Side-chain substitutions in a nanobody designed against limonene-1,2-epoxide hydrolase

Target, a bacterial limonene-1,2-epoxide hydrolase: MSNSDVITAFCEAWAERDLDKIMDFFTDDAVYHNIPVDPASVGKEEIRAVIESFTAAPQSIEFKVHHQAESSDGVVMNERTDVFRIGDGAIQLRVMGTFELTDGKISAWRDYFDMQQYMNQLPQQGQSS

Starting nanobody (VHH): QVQLQESGGGLVQAGGSLRLSCAASGSTSGTLLTGWYRQAPGKQRELLASINFMGFTDYADSVKDRFTISRDNAKNTVYLQINSLKPEDTAVYYCNSKIYDDDGKLRDYWGQGTQVTVSS

Computed backbone of the complex, before any changes:
């Protein structure tokens, strides 16, 4: 199974919102970094805490991969739209992701995205009715 | 049914610190955004910090170097660490969560507030 095949399966696993399955893709010492947001999450405990919040609020999650490539040294990169459906609406995040793998598991995951584009999709504070 | 309970307020000398807690109970799975606010007597309620379901935080410029919002999902609690407190930080501090209820509607839930009093 290629590193690219592992990342395809990883992205597909998000649709099940099964936290244990998602966490099984990582090495014990993996580093996950949403690049606009410091610091990175180091190790499965910190990564699980972040992933748990992603899976708790939405009714559905879809990582729509548009393009994916693998470098000669095994780094996987993809362009995707991460769709989080919450109530009647959806939050759509355009992402470039980079994945480093060790022995078929993710050892580093970096997502590059526009934070303002994401923040503009949230409800305005103090204006709920 | 969601209920929010603030705690951690009190009397503190200028330069001191407090850690405020916002504990949530009930059906919180649809929580989109939690924010900390404060209101001093005779003033409008002021947004201080927020944390969303992806864990991303935002801060008012007036407090971003002194206040830190964080979340403990296991305890269903959002914290506000408030450092280097000044007398002008004296206010009632409130938490708010925006939650999609089971009927698909977005609703605001507020706590009762916790008093912070900073003496000079």
């Amino acid at each position: 199974m290629s590193n690219s095949d592992v990342i395809t399966a990883f992205c597909e696993a998000w649709a099940e919102r099964d936290l244990d399955k998602i966490m099984d893709f990582f090495t014990d010492d993996a580093v996950y970094h949403n690049i606009p947001v410091d610091p990175a999450s180091v190790g499965k405990e910190e990564i699980r805490a972040v992933i748990e919040s992603f899976t708790a609020a939405p009714q559905s999650i879809e990582f729509k991969v548009h393009h994916q490539a693998e470098s000669s040294d095994g780094v996987v990169m993809n362009e995707r739209t991460d769709v989080f459906r919450i109530g009647d609406g959806a939050i759509q995040l355009r992402v470039m992701g980079t994945f480093e793998l060790t022995d078929g598991k993710i050892s580093a995951w970096r997502d590059y995205f526009d934070m303002q584009q994401y923040m503009n999709q949230l409800p305005q504070q103090g204006q709920s009715s | 049914q969601v209920q929010l309970q603030e705690s951690g307020g009190g009397l503190v000398q200028a330069g001191g610190s407090l850690r405020l807690s916002c504990a949530a109970s009930g059906s919180t799975s649809g929580t989109l955004l939690t924010g900390w606010y404060r209101q001093a007597p005779g003033k409008q309620r002021e947004l201080l910090a927020s944390i969303n379901f992806m864990g991303f935080t935002d801060y008012a410029d007036s407090v971003k170097d002194r206040f830190t919002i964080s979340r403990d999902n296991a305890k269903n609690t959002v914290y506000l660490q408030i450092n280097s407190l000044k007398p002008e930080d004296t206010a009632v501090y409130y938490c708010n969560s925006k939650i999609y209820d089971d009927d698909g509607k977005l609703r605001d839930y507020w706590g009762q507030g916790t008093q912070v009093t900073v003496s000079s």

In the starting complex, the binder's CDR2 lay against a largely hydrophobic surface that included target V37, F54, F84, F113, M115 and Y118. CDR1 and CDR3 reached the target loop around P123, and CDR3 also met target I86 and G87. Residues were numbered sequentially along each chain, not by an antibody scheme. All structures and binding outcomes were computed predictions, not measurements.

1. According to the prediction, G30L made the binder worse at holding the target. G30 in CDR1 had only grazed target A57, and the leucine mutant could not be placed reliably, leaving no contacts to explain the loss.

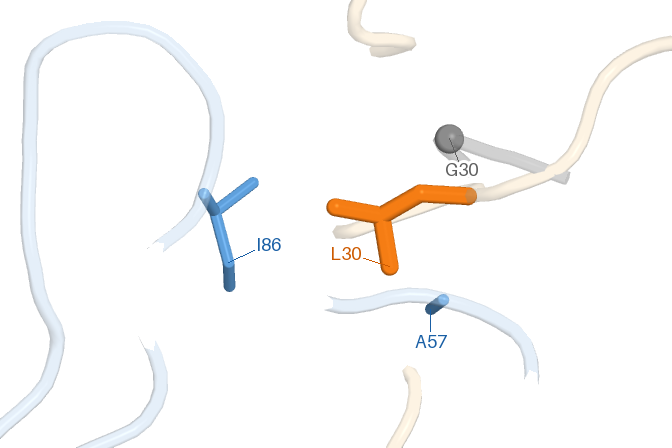
G30L near target A57 and I86, with the old side chain in gray, the new one in orange and target residues in blue. Each close-up shows one of several predicted models, with close polar atoms joined by dashes; the discussion ignores those that don't recur across predictions.

2. For the F56M mutant, the predicted strength of binding shrank. F56 in CDR2 had rested against target N34, V37, F113, M115 and Y118. The mutant's position on the target was uncertain, so the idea that a flexible chain filled this site less well than a ring remained tentative.

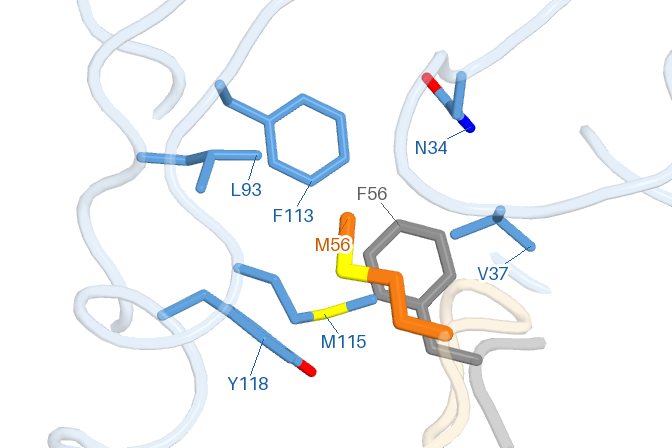
F56M with target N34, V37, L93, F113, M115 and Y118.

3. After K98W, the binder showed a large gain in predicted affinity and became the working design. K98 in CDR3 had skimmed target P123, Q124, Q125 and Q127, whereas tryptophan settled against P123, plausibly because an aromatic face suits a proline ring. Binder G104 gained a backbone hydrogen bond with target D88, and binder F53 exchanged target A57 for Y118. Binder N73 and L106 lost their contacts with target A49 and P123, respectively.

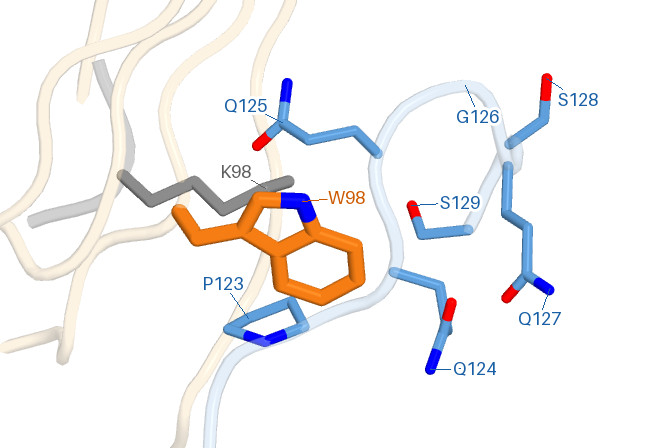
K98W beside target residues P123 through S129.

4. N52D was predicted to be favorable for binding and was carried forward. Both versions of this CDR2 residue hydrogen-bonded to target Y118 and lay against Y118 and L122, so the contacts did not explain the gain. A carboxylate may accept a stronger hydrogen bond from the tyrosine hydroxyl than an amide does.

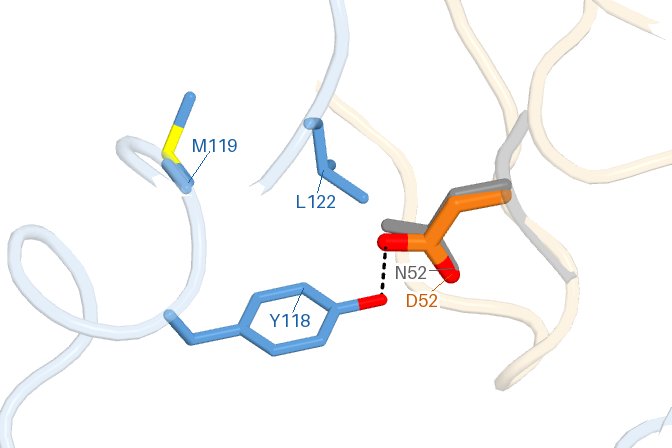
N52D with target Y118, M119 and L122.

5. Given F56L, binding was expected to diminish. Leucine kept target V37, M115 and Y118 but lost N34 and F113, and binder M54 came away from target F84. Hydrophobicity alone apparently could not replace the reach of the ring.

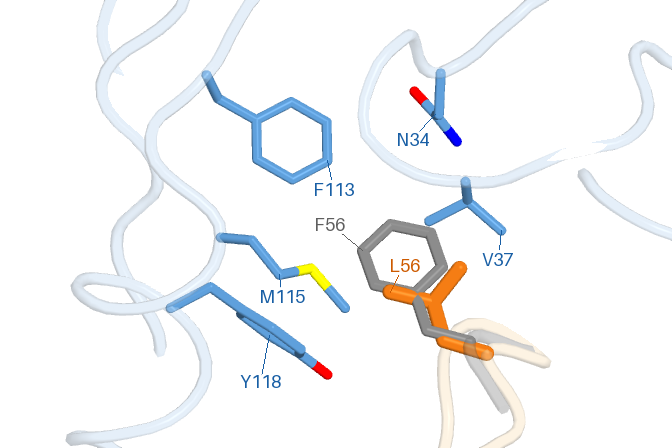
F56L with target N34, V37, F113, M115 and Y118.

6. In the prediction, L32F weakened the binder's hold on the target. In CDR1, phenylalanine retained leucine's contacts with target I91, L122 and P123 and added I86, but the backbone hydrogen bond from binder S29 to target Q59 disappeared. The bulkier ring may have shifted the loop at a cost that outweighed the extra packing.

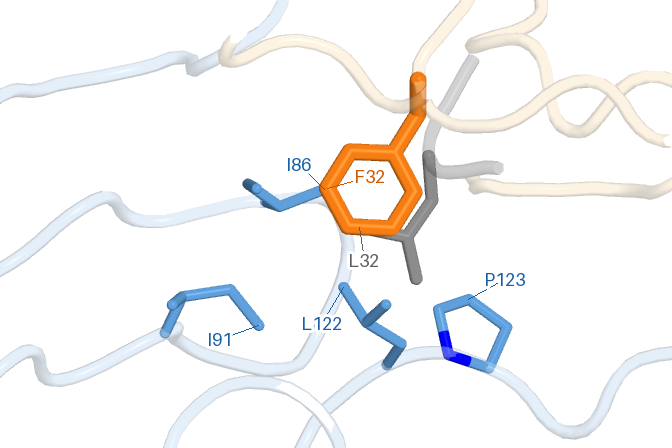
L32F with target I86, I91, L122 and P123.

7. For the G55S mutant, computed binding strength persisted at about the same level. The serine in CDR2 turned a glancing contact with target S53 into a hydrogen bond, which perhaps only replaced bonds to water. The working design kept glycine.

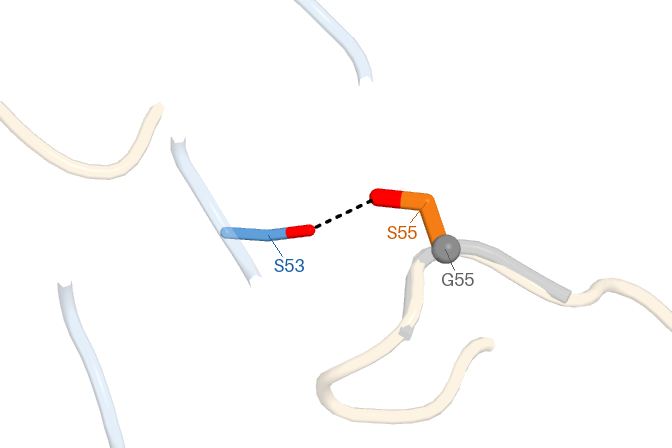
G55S beside target S53.

8. After G35K, predicted affinity was roughly on a par with the working design, which stayed unchanged. G35 in CDR1 had made no lasting target contact, while lysine reached target Q125. The cost of restraining a long, flexible side chain may have offset that contact.

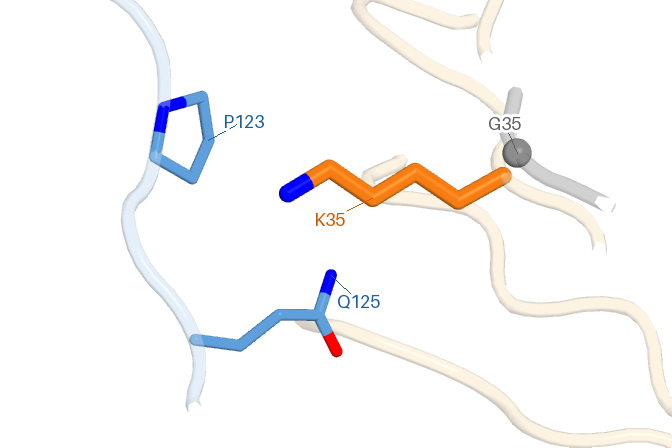
G35K with target P123 and Q125.

9. F56S was predicted to be strongly unfavorable for binding. Serine only brushed target V37 and M115 and gave up the ring's contacts with N34, F113 and Y118. Binder S29 also lost target Q59, and binder M54 lost target F84. The small polar side chain probably left much of the hydrophobic patch uncovered.

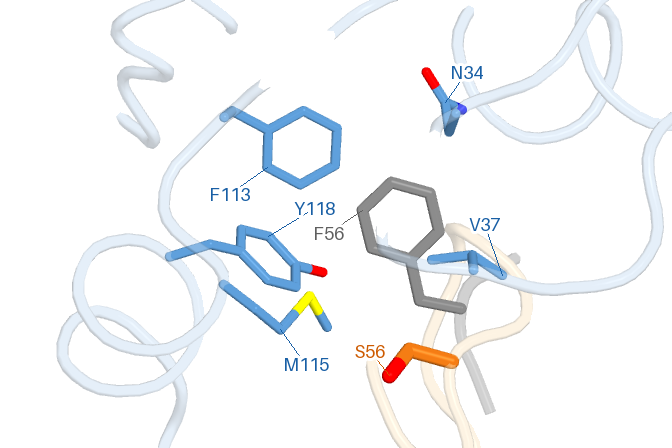
F56S with target N34, V37, F113, M115 and Y118.

10. Given L33Q, expected binding was essentially unaltered, and leucine was retained in CDR1. Glutamine stayed against target L122 and Q125, lost P123 and formed a hydrogen bond to Q125, while binder K105 gained a salt bridge with target D88. The polar gains seemed merely to balance the lost packing.

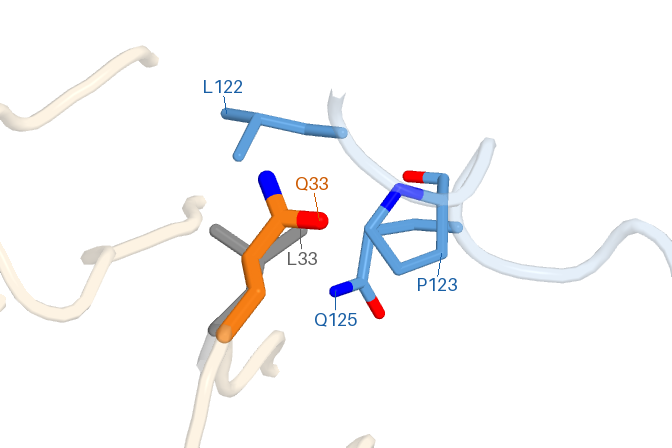
L33Q with target L122, P123 and Q125.

11. According to the prediction, Y100R left the binder no better or worse at holding the target, and it was not adopted. The CDR3 tyrosine had covered target I86, G87 and G89, whereas arginine hydrogen-bonded to target Q59 and the backbone of A56 and A57. Among other shifts, binder S29 lost target Q59, and binder L32 traded target I91 and L122 for I86. The two arrangements appeared to be of similar worth.

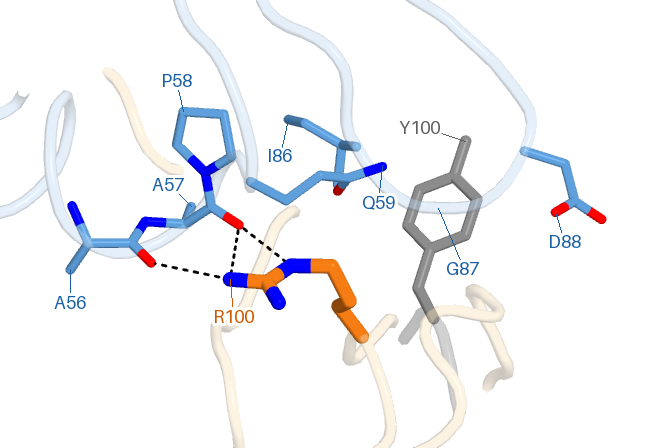
Y100R with target A56 through Q59 and I86 through D88.

12. For the F56V mutant, modelled binding strength fell. Of the ring's target partners, valine kept only V37 and M115, probably being too short to span the patch. Binder M54 exchanged target F84 for L93, and binder S29 lost its bond to target Q59.

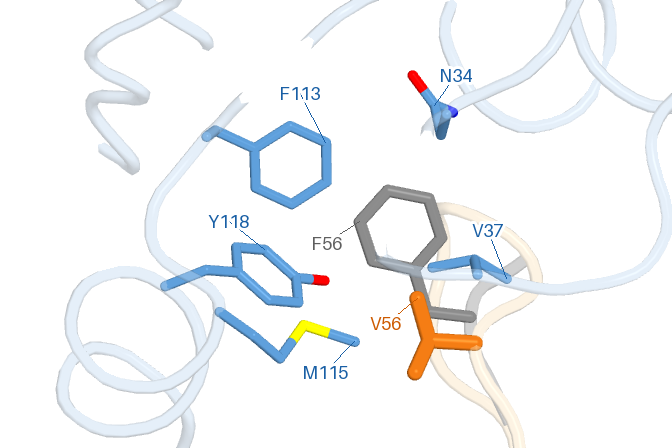
F56V with target N34, V37, F113, M115 and Y118.

13. After F56W, the binder showed a gain in predicted affinity, and this mutant became the working design. Tryptophan preserved every contact of the phenylalanine and extended to target F54 and L93. The larger indole presumably filled hydrophobic space that a single ring had left open.

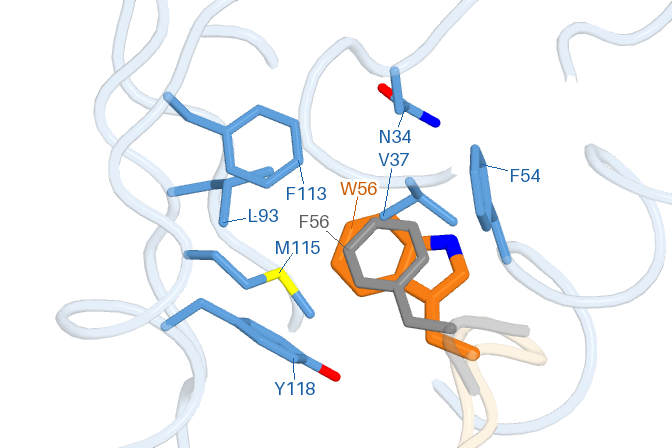
F56W with target N34, V37, F54, L93, F113, M115 and Y118.

14. W56G was computed to be highly unfavorable for binding. Glycine made no stable contact with the surface that the indole had covered. Binder M54 gained target L93, and binder Y100 swapped target G89 for a hydrogen bond to the I86 backbone, but these shifts evidently could not make up for the missing side chain.

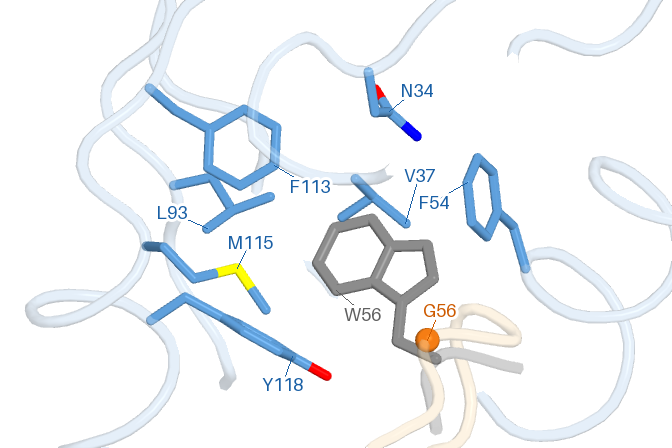
W56G with target N34, V37, F54, L93, F113, M115 and Y118.

15. Given M54L, binding was expected to stay about the same, and methionine was kept. Leucine met the same target aromatics, F54, F84 and Y118, and added a backbone hydrogen bond to target S53. This CDR2 position seemed to accept either of these similarly sized hydrophobic residues.

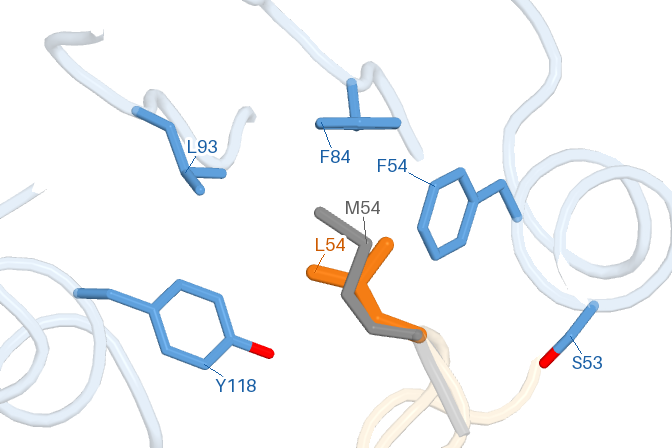
M54L with target S53, F54, F84, L93 and Y118.

16. In the prediction, L32Y made the binder worse at holding the target. Like phenylalanine, tyrosine added target I86 to leucine's contacts while binder S29 lost its bond to target Q59. Binder Y100 also lost target G89, and new contacts from binder F53 and D58 to target A57 and M119 did not compensate. Together, the two aromatic mutants suggested that a ring was too bulky here.

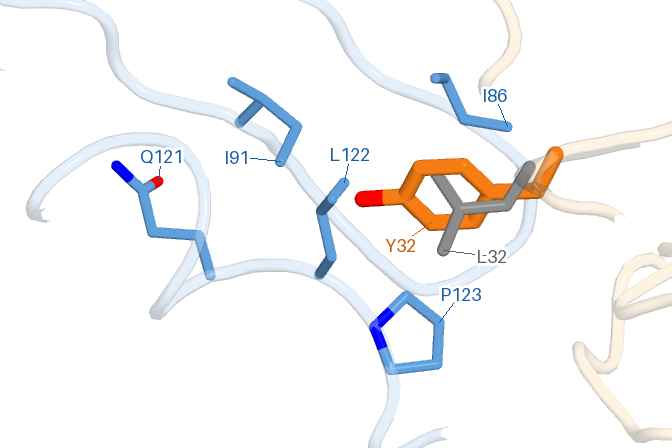
L32Y with target I86, I91, Q121, L122 and P123.

The best design overall was K98W+N52D+F56W, which had a confidently modelled interface and was predicted to bind far better than the starting nanobody.

Final sequence: QVQLQESGGGLVQAGGSLRLSCAASGSTSGTLLTGWYRQAPGKQRELLASIDFMGWTDYADSVKDRFTISRDNAKNTVYLQINSLKPEDTAVYYCNSWIYDDDGKLRDYWGQGTQVTVSS

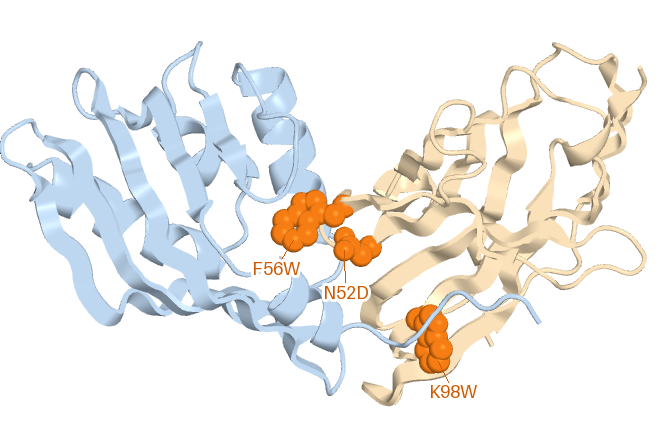
The final complex, with the target in pale blue, the binder in pale orange and the K98W+N52D+F56W side chains as orange spheres.

The predictions favored an interface built on CDR2, with a large aromatic at binder position 56 covering the target patch around V37, F113, M115 and Y118. Tryptophan did best there, followed by phenylalanine, while aliphatic replacements were worse and serine or glycine far worse. They also favored tryptophan at binder position 98 against target P123, aspartate at position 52 bonded to target Y118, and methionine or leucine at position 54 among the target aromatics. Binder F53 lay against target P58, F84, I86 and I91 but was never varied. The changes to avoid were a smaller side chain at binder position 56, phenylalanine or tyrosine in place of L32, and leucine in place of G30. New polar side chains at binder positions 33, 35, 55 and 100 made fresh contacts without a clear predicted benefit.